# Mutating a helical minibinder against a Nocardioides DUF2695 protein

The starting design is a 93-residue minibinder that lays its second and fourth helices against a DUF2695 domain-containing protein from Nocardioides. Every structure and binding change here is a model's prediction, not something observed in an experiment.

Target sequence: MSETSVALEAERYLQAVVEAEPQEGECLVCFVTRMVEEHGCDTTYLWARRFRDLRSPTATGLEKRYWERLITCDCLIGHAHRLVQELMVRDVHTDELEPPLHQPSCAGVRRTSTQACANWERVRRA

Starting binder: SSEELLEELEEAADELIKNPSEGNAKRFAKLLIQIFNKFIKKSASRSEYKRLHRIVLRVYRFLDEKYDDDSEFFDDFLIFLEAMLERIEKKIQ

Folding the sequences together gives this model.
């Protein structure tokens, strides 16, 4: 194996590690939604815990607060939120609002916040 | 065993329908998550997922049709059941 091939493998690994961490200013909901989209949900709080451990390590009650609202895993964090109407796009064929094809950039939160950014609102029953 | 857990879930469903309370709903939710996680790990059959689906759907339909309270908890519980039904349905297809 050449030195060039080993260097390329190391760069791909490092990029994967960086992409699996919260970006600067990225909120918990944006991060978890992105991670579940890329990696799936193992029915635990894997990605929410990773966010907490890296950004807000003293928020040790995070899982309990989610459980009390029956948000029991990473998938349900995403399912409990929807993009605000201002970020929806109009489908040319149905004339109805739909989520955009690609997740919008996070609106930003303070570093230690575990709250959703301004892009998200809680889903409510009709 | 899977059969025993499904029987426990049926009993939890019956109790929740008889007495809709936060306690009974949380007990149902805990069992449901436990069973779903087990089904994922063991690569459960389509038939097993169909039985799980029937139990969850029965609870969902009862509460959606009969429970007319402005409870924030039960709104969250129904959203939880909707999400779980979607996940189970993907395993059946």
């Amino acid at each position: 194996m050449s030195e060039t091939s080993v260097a390329l493998e190391a760069e791909r690994y490092l990029q994967a590690v960086v992409e699996a961490e919260p970006q600067e200013g990225e909120c918990l909901v944006c991060f978890v939604t992105r991670m579940v989209e890329e990696h799936g949900c193992d029915t635990t709080y894997l990605w929410a815990r990773r966010f907490r451990d890296l950004r807000s390590p003293t928020a040790t009650g995070l899982e309990k607060r989610y459980w009390e609202r029956l948000i029991t895993c990473d998938c349900l964090i995403g399912h409990a939120h929807r993009l605000v109407q201002e970020l929806m796009v109009r489908d040319v064929h149905t004339d109805e609002l739909e989520p955009p094809l690609h997740q919008p950039s996070c609106a930003g939160v303070r570093r230690t916040s575990t709250q959703a950014c301004a892009n998200w609102e809680r889903v409510r029953r009709a | 065993s899977s059969e025993e857990l499904l029987e426990e879930l049926e009993e939890a469903a019956d109790e929740l329908i008889k007495n809709p309370s936060e306690g009974n709903a949380k007990r149902f939710a805990k069992l449901l998550i436990q069973i779903f996680n087990k089904f994922i790990k063991k690569s459960a059959s389509r038939s097993e997922y169909k039985r799980l689906h029937r139990i969850v759907l029965r609870v969902y339909r009862f509460l959606d049709e009969k429970y007319d309270d402005d409870s924030e908890f039960f709104d969250d519980f129904l959203i939880f059941l909707e999400a779980m039904l979607e996940r189970i349905e993907k395993k059946i297809q």

The binder's helix 2 runs past the target's Thr43, Trp67, Glu68 and Thr72. Helix 4 sets mostly nonpolar side chains against the target's Leu70, Cys75, Leu76, His79 and Val123, while acidic residues on helices 3 and 4 pair with the target's Arg69, Arg122 and Arg125.

Each design below adds one mutation to the parent, meaning the best design up to that point. Mutated positions always belong to the binder.

## Aspartate in place of Glu82

Glu82, on helix 4, forms a salt bridge with the target's Arg125. The aspartate variant is thought to leave the binder less able to bind. No reliable pose emerges, so its contacts can't be read. Aspartate keeps the charge but is one methylene shorter, and it may not reach the arginine.

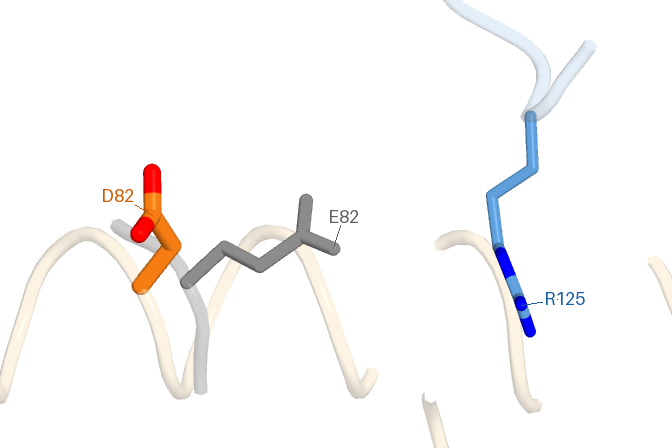
Aspartate in place of Glu82 near the target's Arg125, with the old side chain gray, the new one orange and the target blue. Dashes in these pictures mark polar contacts in a single prediction; the discussion ignores those that don't recur across predictions.

## Isoleucine in place of Glu72

Glu72, on helix 4, has no consistent contact with the target in this parent. Of the two, parent and variant, neither is predicted to be the better binder. Isoleucine finds no lasting partner either, which probably explains why trading a charge for a hydrophobe matters so little. Glu72 stays.

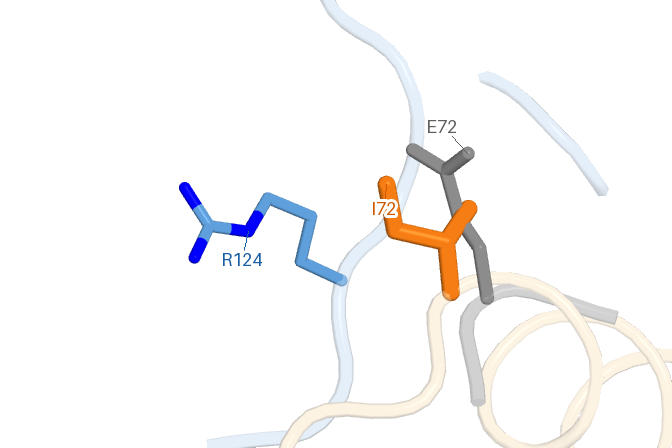
Isoleucine in place of Glu72, shown with the target's Arg124.

## Glutamate in place of Asp76

Asp76, on helix 4, makes salt bridges to the target's Arg69 and Arg122. If glutamate goes in here, predicted binding falls sharply. The model cannot place this variant with confidence. Since the charge is unchanged, I suspect geometry: an extra methylene could carry the carboxylate past the spot where both arginines can meet it.

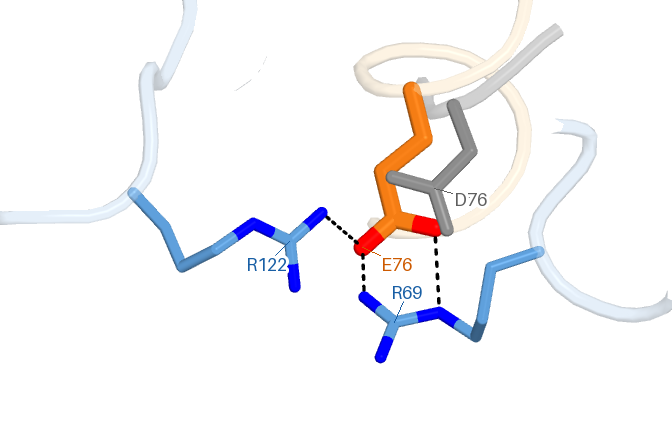
Glutamate in place of Asp76, with the target's Arg69 and Arg122.

## Tyrosine in place of Phe80

Phe80, on helix 4, rests against the target's Leu70 and Leu76. Should tyrosine be adopted, the target is expected to be held more weakly. The ring still meets both leucines, but the binder's Ile33 loses contact with the target's Thr72. The added hydroxyl may be awkward in this greasy patch, where it would shed water with little in return.

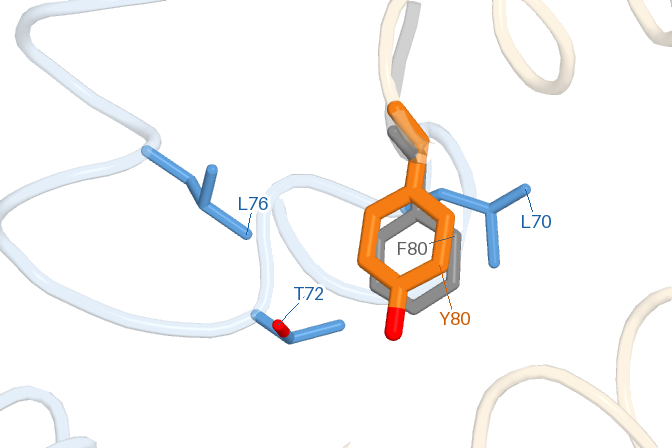
Tyrosine in place of Phe80, among the target's Leu70, Thr72 and Leu76.

## Serine in place of Asn37

Asn37, on helix 2, hydrogen-bonds to Thr43 in a target loop. At a quick pass, serine seems to help predicted binding. It keeps the hydrogen bond and also sits snugly against the threonine, so a smaller neutral side chain likely lets the surfaces settle together. This design becomes the parent.

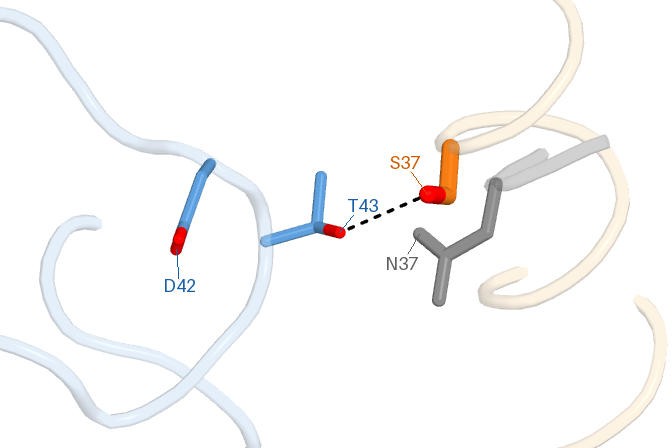
Serine in place of Asn37, beside the target's Asp42 and Thr43.

## Methionine in place of Ile40

Ile40, about a turn further along helix 2, only grazes the target's Thr43. With methionine swapped in, the modelled binder takes hold of the target more readily. Met40 brushes both Cys41 and Thr43, and the binder's Phe36 regains a contact with Thr43 that it had at the start. The direct contacts are faint, so the benefit may come from a flexible, unbranched side chain letting its neighbors fit the loop. Met40 is carried forward.

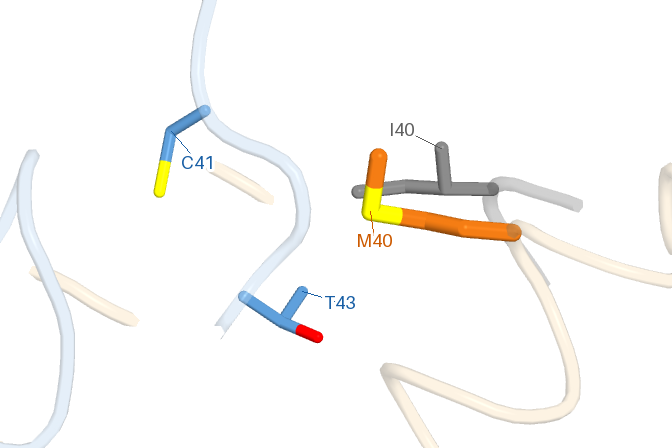
Methionine in place of Ile40, near the target's Cys41 and Thr43.

## Valine in place of Ile79

Ile79, on helix 4, lies along the target's Val123, Arg124 and Arg125. The valine variant is predicted to be less able to bind. It keeps Val123 and Arg125 but no longer reaches Arg124. Arginine has a hydrocarbon stem that nonpolar residues can lean on, and isoleucine's extra carbon apparently helps cover this stretch.

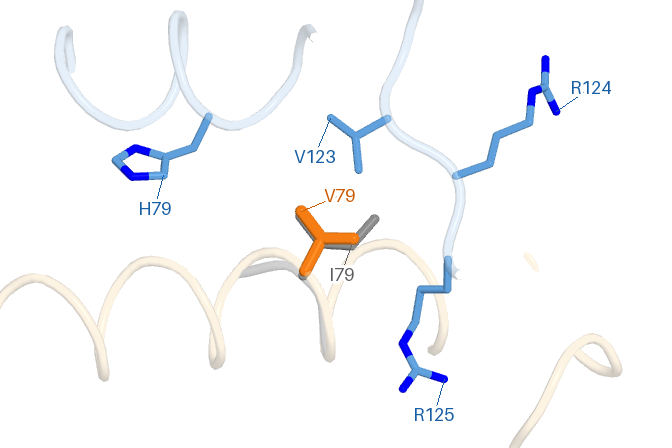
Valine in place of Ile79, with the target's His79, Val123, Arg124 and Arg125.

## Aspartate in place of Ser37

Ser37 hydrogen-bonds to the target's Thr43. Between parent and aspartate variant, the better predicted binder is the parent, by a wide margin. The hydrogen bond survives, while the binder's Phe80 comes away from the target's Thr72. Charge is the likely problem: a carboxylate is costly to bury, and the target's own Asp42 is close by.

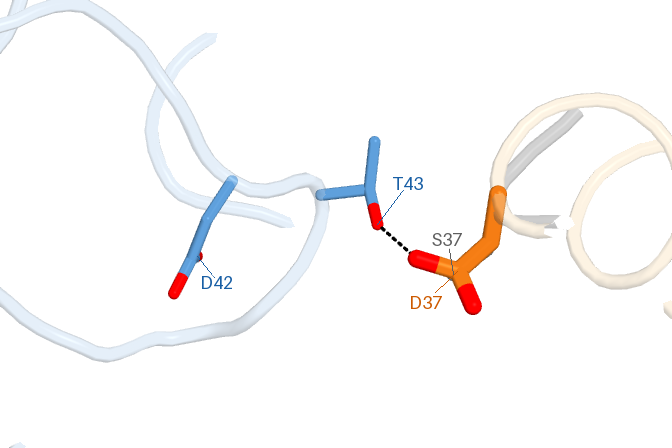
Aspartate in place of Ser37, beside the target's Asp42 and Thr43.

## Glycine in place of Ser37

Glycine removes Ser37's side chain, including the hydroxyl available for bonding to the target's Thr43. If this mutation is applied, computed binding stays about flat. Gly37 just skims the threonine and the hydrogen bond is gone. Taken with asparagine and aspartate, this suggests that being small and uncharged matters more here than the bond itself. The parent keeps serine.

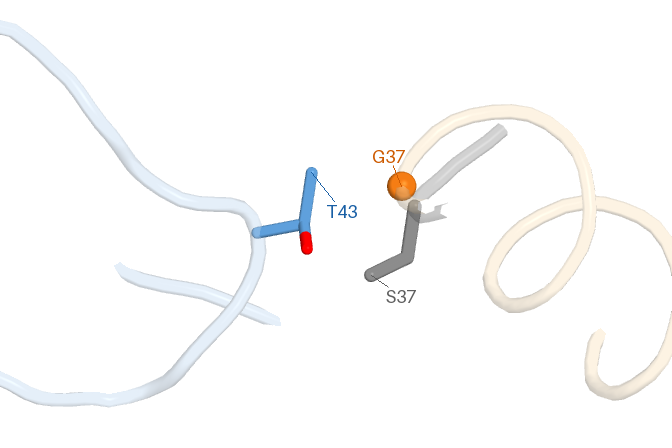
Glycine in place of Ser37, facing the target's Thr43.

## Methionine in place of Arg87

Arg87, late in helix 4, touches the target's Cys75 without making a salt bridge. Should methionine be adopted, the model has the target held more tightly. Met87 keeps Cys75 and extends the contact to Leu76 and His79. A long, pliable, uncharged side chain probably suits this largely nonpolar helix face better than a guanidinium group does. This is the new parent.

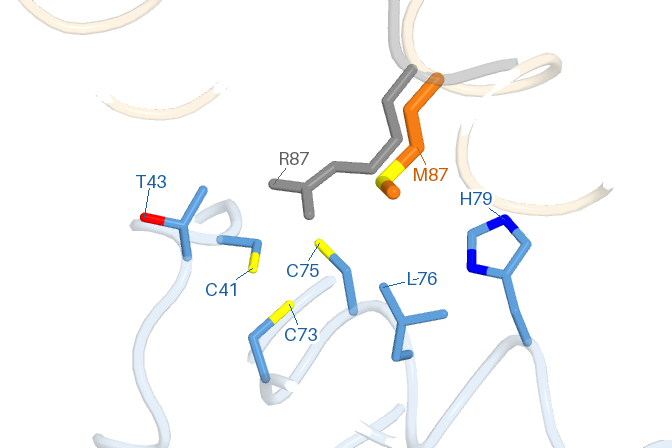
Methionine in place of Arg87, with target residues including Cys75, Leu76 and His79.

## Histidine in place of Phe80

In this parent, Phe80 nestles among the target's Leu70, Thr72 and Leu76. On a first look, histidine seems to hurt predicted binding. His80 touches Leu70 and hydrogen-bonds to its backbone, but lets go of Thr72 and Leu76. Elsewhere, the binder's Ile33 loses the target's Thr72, and the binder's Asp75 gains contact with Arg125.

The new hydrogen bond apparently can't repay the lost packing. As with tyrosine, a more polar ring seems a poor match for this patch.

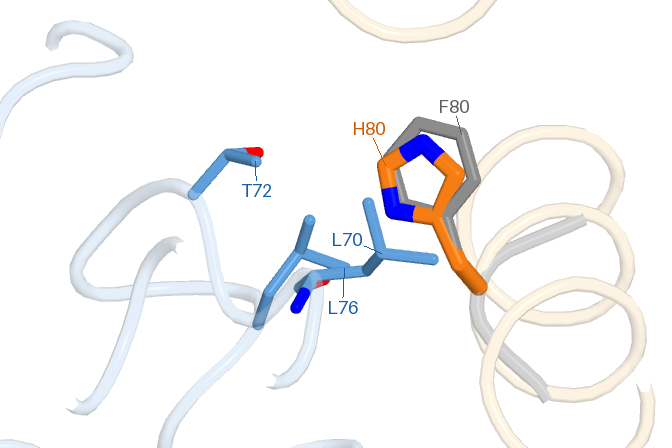
Histidine in place of Phe80, among the target's Leu70, Thr72 and Leu76.

## Aspartate in place of Ser37, with Met87 present

Ser37 now both hydrogen-bonds to the target's Thr43 and fits closely against it. Given aspartate on this background, the binder is predicted to bind less readily. Asp37 keeps only the hydrogen bond. The binder's Ile79 also slips off the target's Arg124, and Met87 off Leu76, hinting that an unwelcome charge near Asp42 can disturb contacts across the interface.

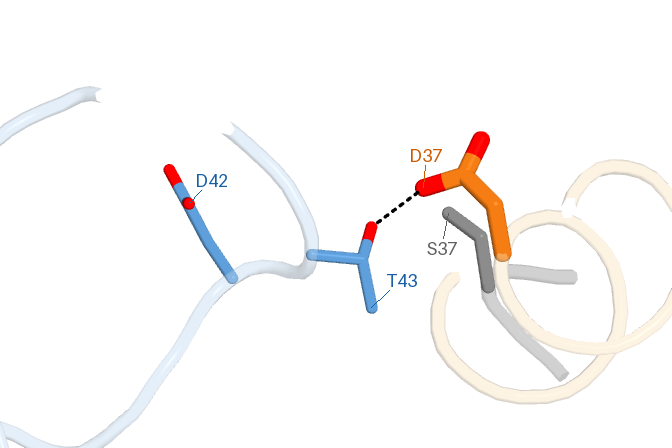
Aspartate in place of Ser37 in the Met87 parent, beside the target's Asp42 and Thr43.

## Glutamate in place of Asp64

Asp64, on helix 3, forms a salt bridge with the target's Arg125. The glutamate variant is thought to be about as able to bind as the parent. Glu64 makes only glancing contact with the arginine, so this bridge looks dispensable, perhaps because the binder's Glu82 also pairs with Arg125. Asp64 is retained.

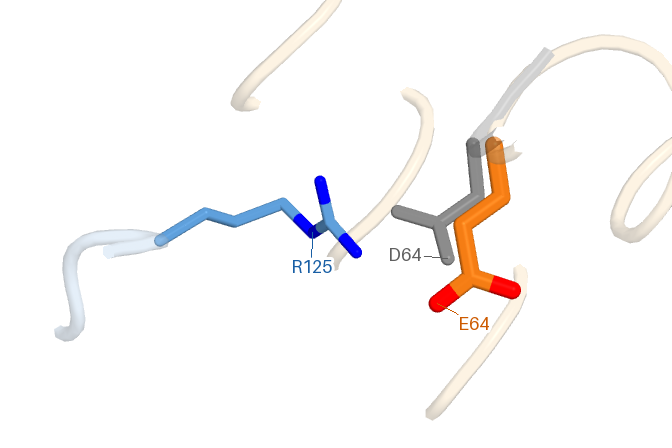
Glutamate in place of Asp64, near the target's Arg125.

## Leucine in place of Phe73

Phe73, on helix 4, leans on the target's Leu70. Of the parent and the leucine variant, the parent is the better predicted binder. Leu73 makes no lasting contact with the target. Being hydrophobic seems insufficient here, and the phenyl ring's reach and breadth are probably what close the gap.

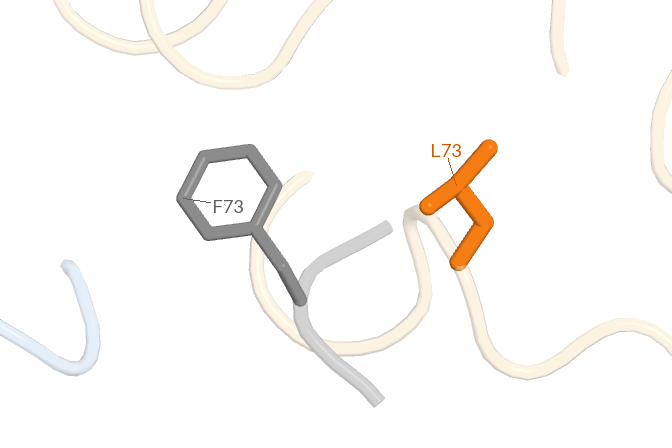
Leucine in place of Phe73, with the old binder laid onto the new pose and no target residue near enough to draw.

## Histidine in place of Ile33

Ile33, on helix 2, contacts the target's Thr72 in this parent. If histidine is put here, predicted binding goes up. His33 touches both Thr72 and Trp67. The binder's Met40 also settles onto Thr43, although Phe80 gives up Leu76. A flat imidazole plausibly suits a spot between an indole ring and a polar threonine better than a branched aliphatic group. His33 joins the parent.

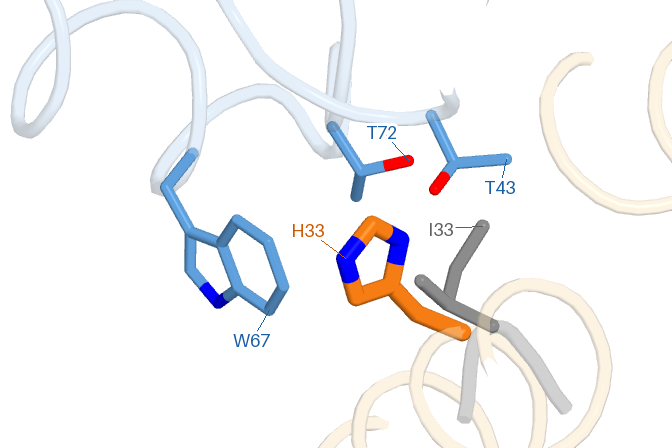
Histidine in place of Ile33, with the target's Thr43, Trp67 and Thr72.

## Arginine in place of Lys26

Lys26, on helix 2, paired with the target's Glu68 at the start but has no stable partner in this parent. Should arginine be adopted, the target is expected to be held about equally tightly. Arg26 lies against Glu68 and hydrogen-bonds to its backbone. These new contacts don't explain the flat result, though water may compete for them at this edge. Lys26 stays.

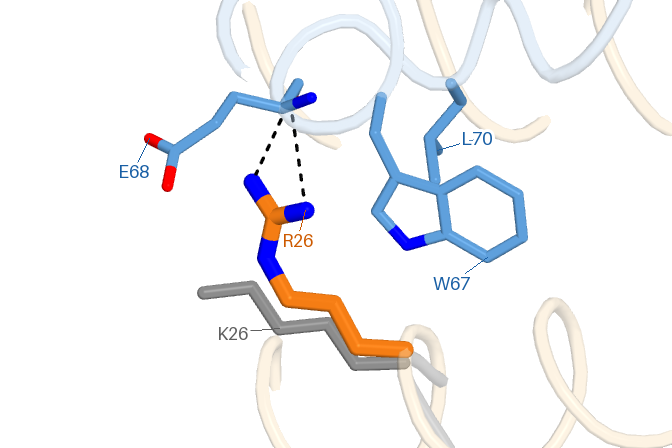
Arginine in place of Lys26, near the target's Trp67, Glu68 and Leu70.

## Lysine in place of Glu86

Glu86, on helix 4, rests on the target's His79. At a glance, lysine seems binding-neutral in the prediction. Lys86 touches the same histidine despite the reversed charge, so the contact probably relies on the hydrocarbon stem both residues share. The parent keeps Glu86.

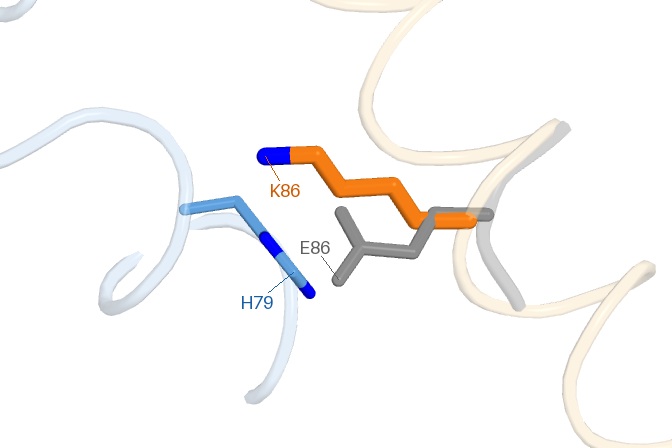
Lysine in place of Glu86, against the target's His79.

## The resulting design

The best design overall carries His33, Ser37, Met40 and Met87. It is predicted to bind far better than the starting design, and its interface is modelled with confidence.

Final binder: SSEELLEELEEAADELIKNPSEGNAKRFAKLLHQIFSKFMKKSASRSEYKRLHRIVLRVYRFLDEKYDDDSEFFDDFLIFLEAMLEMIEKKIQ

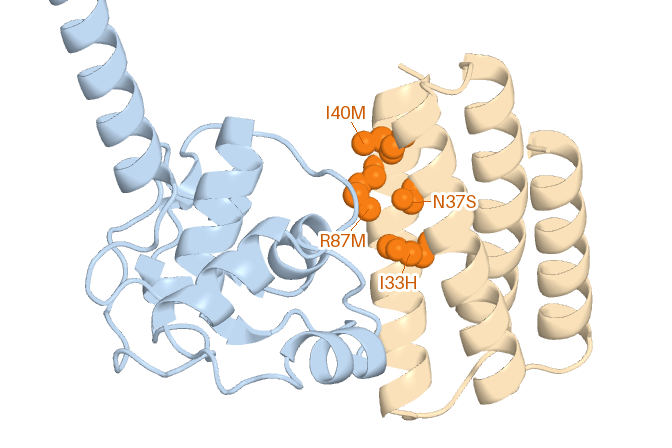
The whole final complex, with the target pale blue, the binder pale orange and the side chains that differ from the start as orange spheres.

## What this target wants from a binder

The predictions favor a nonpolar core on the binder's helix 4. That means phenylalanine at 73 and 80 against the target's Leu70, isoleucine at 79 along Val123 to Arg125, and methionine at 87 against Cys75 and Leu76. Shrinking 73 or 79, or putting a more polar ring at 80, lowers predicted binding. Phe77 and Ala83 also contact this surface but were not varied.

Around that core, the predictions favor acids of particular lengths: aspartate at 76 for the target's Arg69 and Arg122, and glutamate at 82 for Arg125. Avoid exchanging one acid for the other at either position, especially 76.

On helix 2, they favor histidine at 33 by the target's Trp67 and Thr72, methionine at 40 by Thr43, and a small neutral residue at 37. Avoid aspartate at 37, next to the target's Asp42.

Binder positions 26, 64, 72 and 86 each tolerate the one mutation tried, although Glu72 does pair with the target's Arg69 in the final model. Across these designs, predicted gains tend to accompany closer packing, while an added hydrogen bond alone is no guarantee.